# Fitting a minibinder to an XRE-family regulator

A surface rich in serine, threonine and charged side chains poses a chemical problem: a binder must compensate for the water it displaces from polar groups while finding little hydrophobic area to bury. Such was the site on this target, an XRE-family DNA-binding transcriptional regulator from Bacillales.

Target sequence: MAISYKPLFRLLTERELTKSQFREAIGMGTTQLAKMGKGEYIALELIDKICAHFDVQPGDVIEYVKEPKEI

Starting 88-residue minibinder: SLKKYLLNGSGSPEEESANDLIRDAITVVENGTAPDTGLPLSKTDIIDTLRVIIDLLDDIIKMTTDKNIIDTINMVKDYLRDYIKLLQ

Predicted starting complex, target first:
């Protein structure tokens, strides 16, 4: 999986927000949060809501991680 | 059986947050469906969703001193952990 949500989780830590506070603020379902936590793709609409809520850009929420070369 | 853990005390924000998560857990456990879409969940998705619900319940414990809410959350967490173990 090439897309990472680590930037979002760092943003939550920086803003001193729990996952519970984040989920309630965005209106995200528990299943959707589980998908994001395990690195699965989520709807772009959710990225839009996150960006709008925190006043950030998509690059602050997601990042592309190039798959590592075999060592 | 999880319905018995629904709180009906003061109606505090923490109580409402806990009840929302308990209702989500009921939907997942009893129906095997996603609470927001009603769509069927795989066994793996059920387990992952219940683990997230446990994590979110832990967040609520940090926000309250209400012993009734805390005790109820701990019982719900134990129930969900046992249910996950049964699925594995």

None of these binders was made or tested, and all structures and binding effects are predictions.

The binder's second helix supplied most of the starting contacts, helped by its first helix and the loop between them. Each candidate was built on the best design so far. Below, target residues are identified as such, and all others belong to the binder.

## 1. D36->E

With D36->E, computed binding went up. In the loop, aspartate had only grazed target G29 and Q32. Glutamate, one carbon longer, hydrogen-bonded to the backbone of target T30, T31 and Q32 and to the target T31 side chain. L41 and T49 also settled against target T31. The extra reach probably let the carboxylate cap the exposed amides at the start of a target helix. The change was kept.

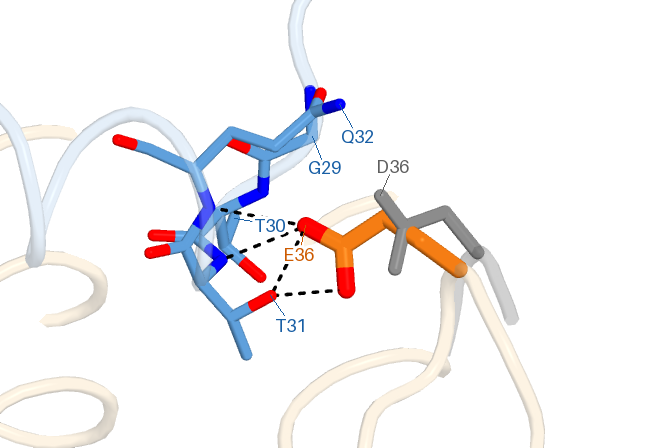
D36->E beside target G29, T30, T31 and Q32, with the old side chain gray, the new one orange and target residues blue. Dashes in these pictures mark polar contacts in a single prediction; the text follows the consensus of the predictions, so the two can differ.

## 2. L21->W/T49->S

Computed binding fell sharply with L21->W/T49->S, and no reliable pose emerged. L21 in the first helix had only skimmed the target, while T49 in the second had rested on target T30 and T31. Tryptophan may have crowded the interface, or serine may have lacked a useful methyl group.

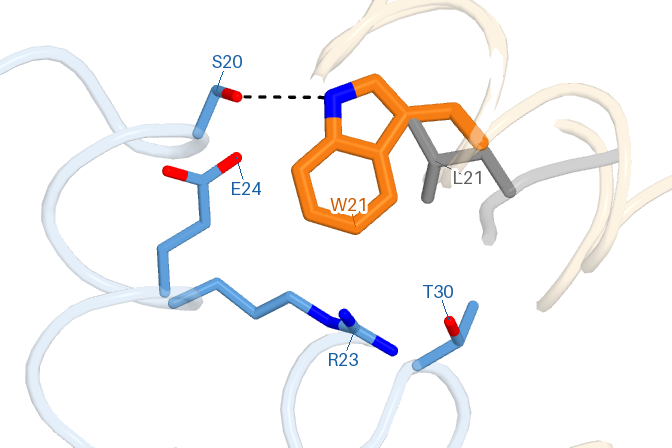
L21->W near target S20, R23, E24 and T30.

## 3. E36->S/V52->M

The pair E36->S/V52->M lowered computed binding. Serine made none of glutamate's hydrogen bonds, and the salt bridge from D45 to target K38 disappeared. In the second helix, methionine covered target L33 and A34 as valine had. The shortened loop side chain was the likelier cause, though neither change was isolated.

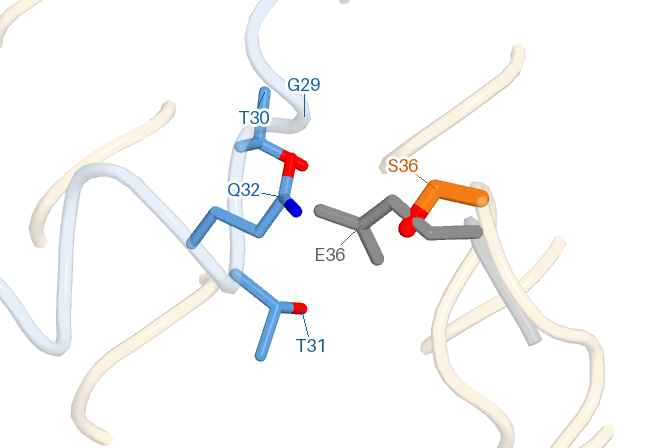
E36->S with target G29 through Q32.

## 4. E36->T/D59->L

E36->T/D59->L sent computed binding far down, leaving the binder's placement uncertain. Both acids had hydrogen-bonded to the target backbone, with D59 reaching from the second helix to target K19 and S20. Threonine is short and leucine's side chain cannot form hydrogen bonds, so two anchors were probably lost together.

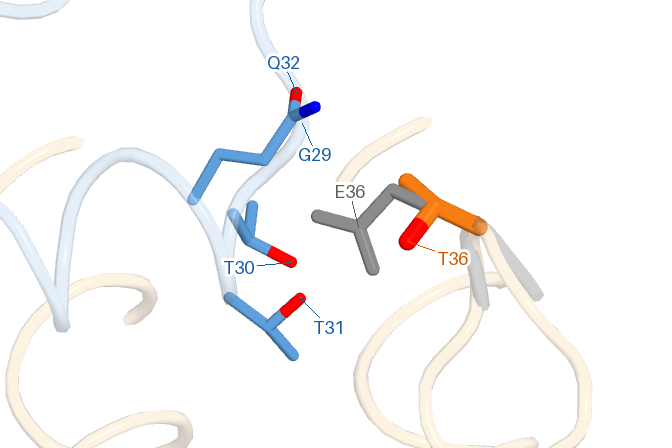
E36->T laid onto the earlier pose, beside target G29 through Q32.

## 5. S17->Y/L56->D

A large drop in computed binding followed S17->Y/L56->D, with no dependable complex to inspect. S17 in the first helix had hydrogen-bonded to target E24, and L56 in the second had nestled against target K19, S20 and L33. Burying a charge in leucine's place could have been costly, as could tyrosine's bulk.

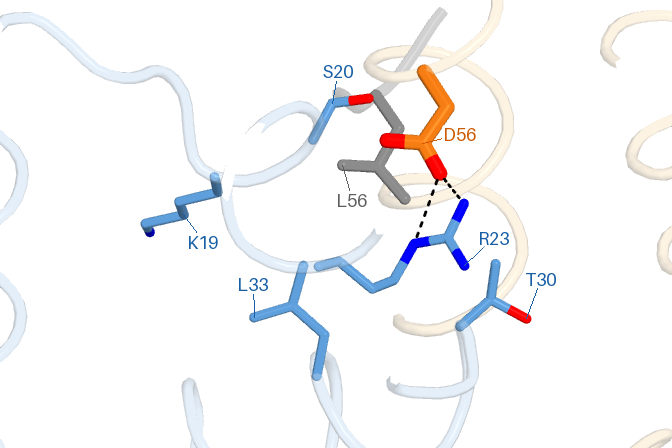
L56->D among target K19, S20, R23, T30 and L33.

## 6. L21->P/M63->D

Computed binding went down with L21->P/M63->D. Late in the second helix, D63 replaced methionine's packing against target Q21 with a hydrogen bond, and D20 gained a salt bridge to target R23. The lost packing may have outweighed these gains, or proline may have distorted the first helix.

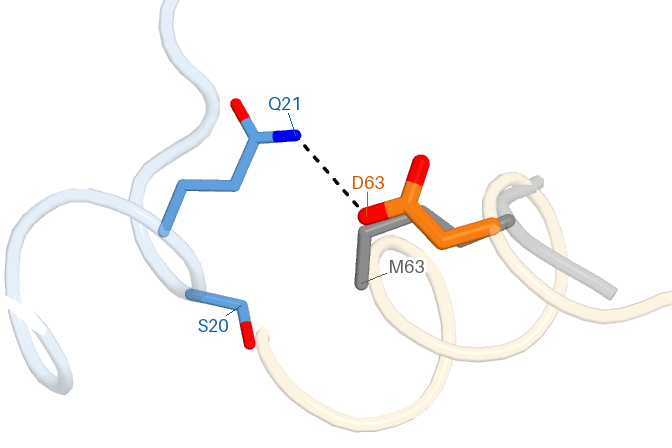
M63->D next to target S20 and Q21.

## 7. S17->R/D24->Q

For S17->R/D24->Q, computed binding dropped steeply. These first-helix positions had hydrogen-bonded to target E24 and T30, respectively. Arginine might seem a natural partner for glutamate, but the longer side chains may not have fitted. Without a trustworthy pose, the cause remained open.

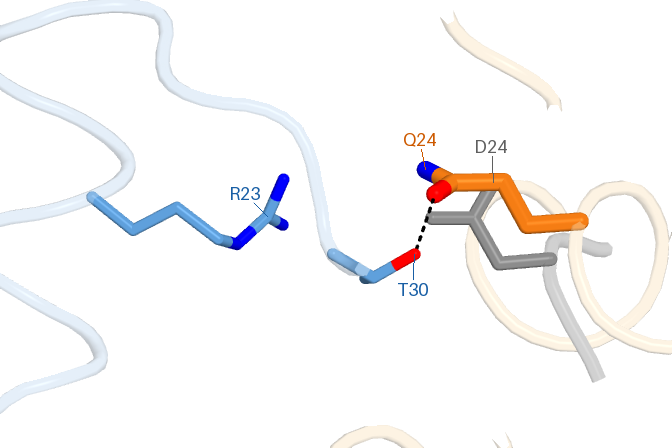
D24->Q near target R23 and T30.

## 8. E36->R/I53->M

Combining E36->R/I53->M greatly reduced computed binding and gave no settled arrangement. Arginine put a positive charge where glutamate had accepted backbone hydrogen bonds, plausibly a poor match. Methionine also replaced the branched second-helix side chain that had leaned on target T30.

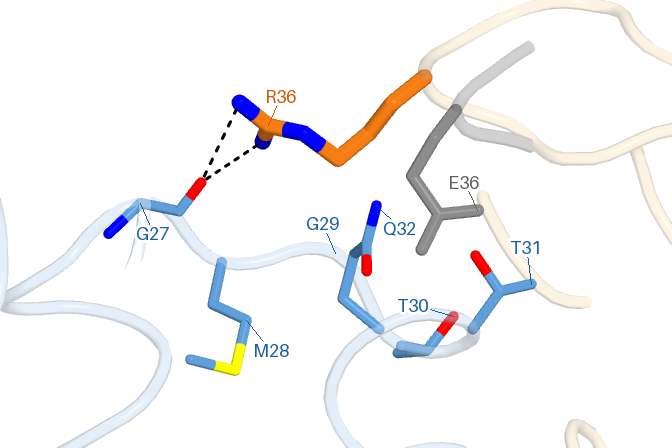
E36->R alongside target G27 through Q32.

## 9. E36->L/T49->H

Computed binding also plunged with E36->L/T49->H, and the binder could not be placed reliably. Leucine could not reproduce glutamate's hydrogen bonds, while histidine's ring may have been too large for threonine's spot against target T30 and T31.

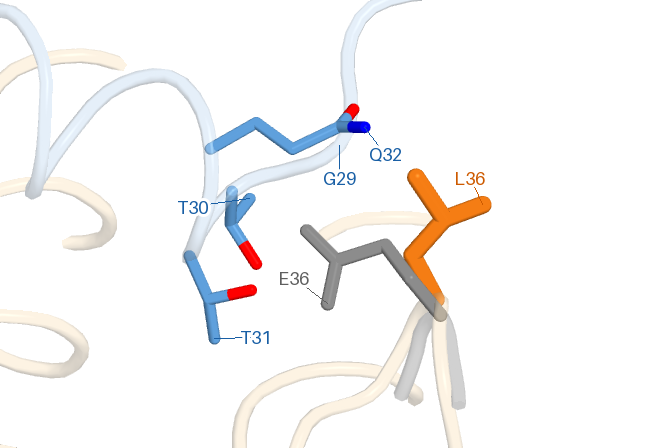
E36->L laid onto the earlier pose, with target G29 through Q32.

## 10. I53->M

On its own, I53->M brought computed binding down. Methionine still touched target T30, but D24 lost its hydrogen bond to that residue, suggesting that isoleucine's shape suited the local geometry better. The fall was smaller than in candidate 8, implying that R36 had added to that loss.

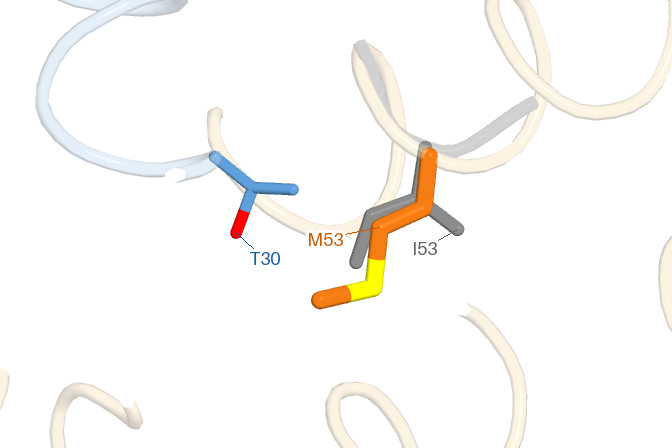
I53->M beside target T30.

## 11. L41->H/D48->Y

L41->H/D48->Y cut computed binding severely. In the loop, histidine scarcely reached target T31, where leucine had packed, and T49 lost its contact there too. In the second helix, tyrosine still lay against target K38 but lacked aspartate's salt bridge. Either loss could have mattered.

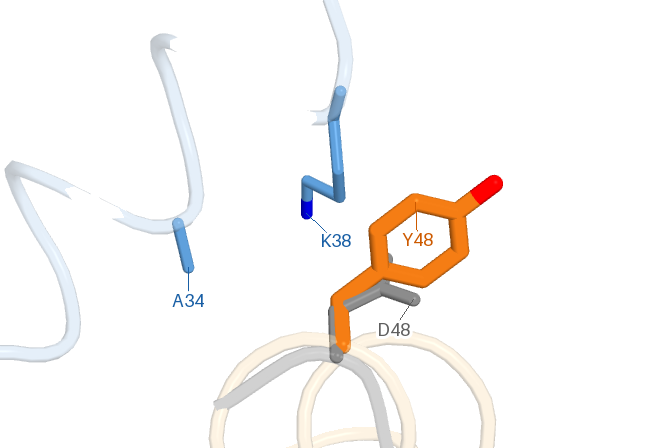
D48->Y with target A34 and K38.

## 12. D45->F

Computed binding went far down with D45->F. This second-helix aspartate had paired with target K38, despite sitting near the like charge of target E40. Phenylalanine instead packed against target T31, A34 and K35. An acid apparently suited this lysine-rich edge better than added hydrophobic contact did.

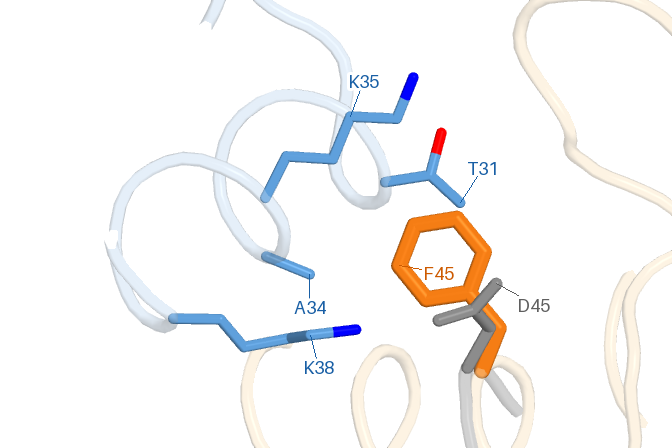
D45->F among target T31, A34, K35 and K38.

## 13. E36->R/D48->E

After E36->R/D48->E, computed binding declined. Arginine traded glutamate's hydrogen bonds for one to the backbone of target G27 and approached the positive target R23. E48 stayed against target K38 without forming the salt bridge, a reminder that keeping a charge need not preserve its geometry. Both changes may have contributed.

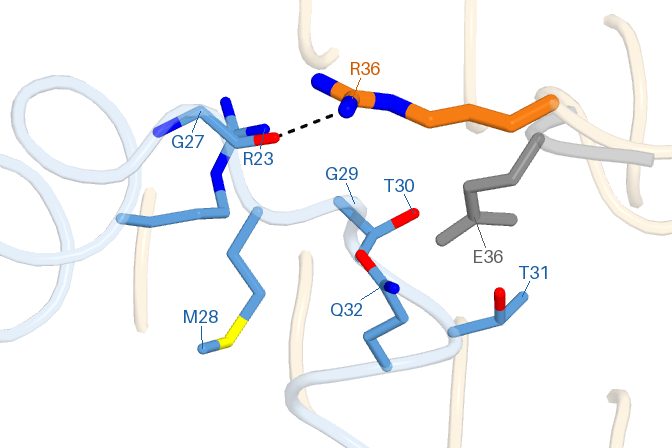
E36->R near target R23 and G27 through Q32.

## 14. L56->S

The single change L56->S reduced computed binding. Leucine had filled the space by target K19, S20 and L33, whereas serine merely brushed target S20 and R23. D59 also lost its bond to the backbone of target S20. Together with candidate 5, this suggested a need for hydrophobic bulk here.

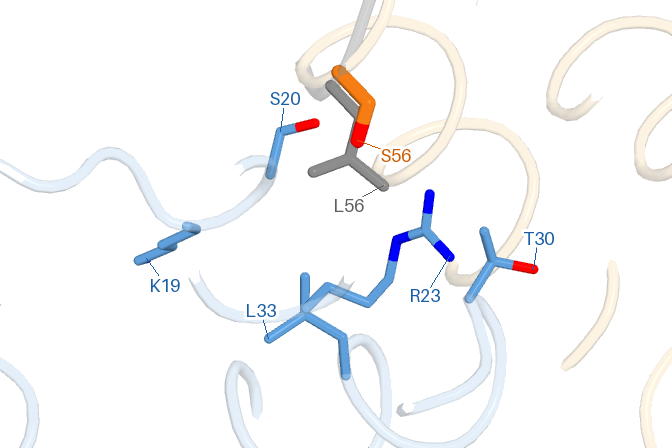
L56->S among target K19, S20, R23, T30 and L33.

## 15. S17->E/E36->D

S17->E/E36->D produced a steep fall in computed binding and no credible pose. Returning to aspartate gave up the loop's extra reach, while E17 placed an acid where serine had bonded to target E24, probably causing repulsion.

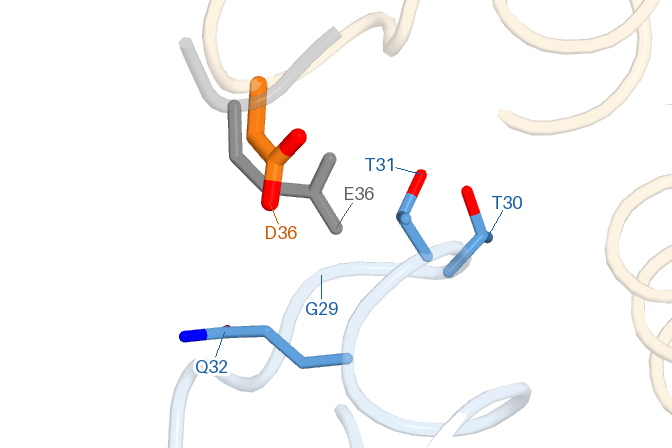
E36->D beside target G29 through Q32.

## 16. D24->S/V52->M

Computed binding rose with D24->S/V52->M. Serine gave up the hydrogen bond to target T30, and methionine retained valine's contacts with target L33 and A34. D20 gained a salt bridge to target R23, and T49 a hydrogen bond to target T31. Meanwhile, E36 lost its backbone bond to target T30, and L41 its packing against target T31.

The binder may have shifted into a better overall fit. M52 had also appeared in candidate 3, and neither change could be credited alone. Both were carried forward.

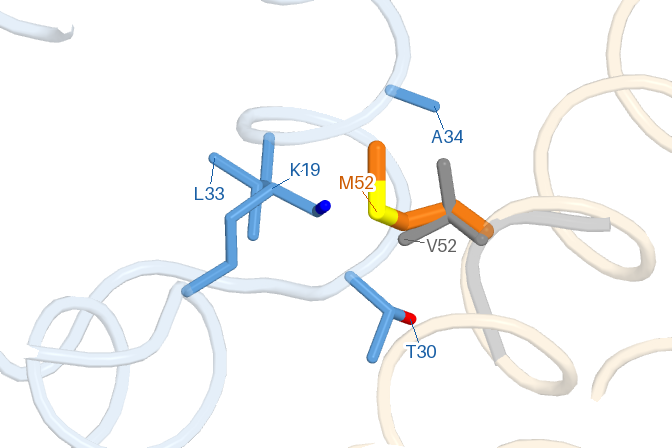
V52->M with target K19, T30, L33 and A34.

## 17. D45->E/L57->F

With D45->E/L57->F, both in the second helix, computed binding went up. By now D45 only grazed target K35, as did its replacement, and neither residue at position 57 touched the target consistently. The one new feature, D48 lying near the like-charged target E40, did not explain the gain. Both changes were kept.

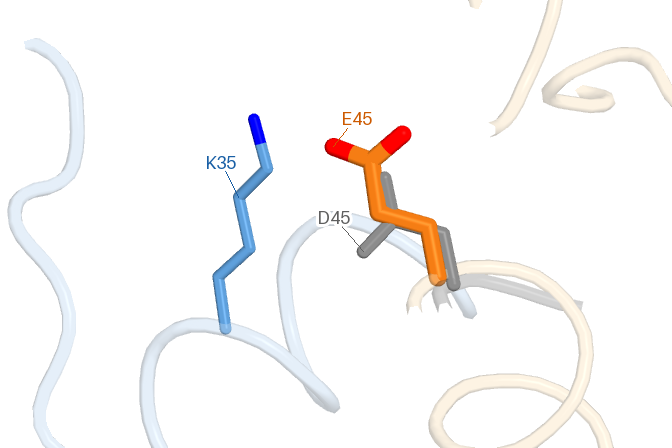
D45->E near target K35.

## The resulting design

Candidate 17 was the best overall. It carried D24->S/D36->E/D45->E/V52->M/L57->F, and its computed binding was far above that of the starting design.

Final sequence: SLKKYLLNGSGSPEEESANDLIRSAITVVENGTAPETGLPLSKTEIIDTLRMIIDLFDDIIKMTTDKNIIDTINMVKDYLRDYIKLLQ

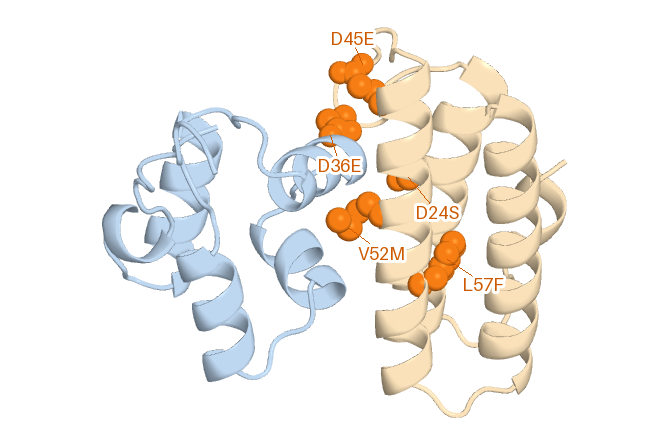
The final complex, with the target pale blue, the binder pale orange and side chains that differ from the start as orange spheres.

## What this target wanted from a binder

The predictions favored two acids bonded to the target backbone: E36 at target T31 and Q32, and D59 at target K19 and S20. The evidence was strongest for glutamate at position 36, since D59 was never changed alone.

Between these anchors, the favored design placed hydrophobic side chains: M52 on target L33 and A34, branched I53 on target T30, and L56 against target K19, S20 and L33. Compact polar residues surrounded them, with S17 and T49 hydrogen-bonding to target E24 and T31, and D20 and D48 forming salt bridges to target R23 and K38.

Single changes argued against a shorter acid at position 36, phenylalanine in place of the acid at 45, methionine at 53 and a small polar residue at 56. Paired changes warned, less conclusively, against neutral or positive residues at 36, larger side chains at 17, 48 and 49, and proline in the first helix.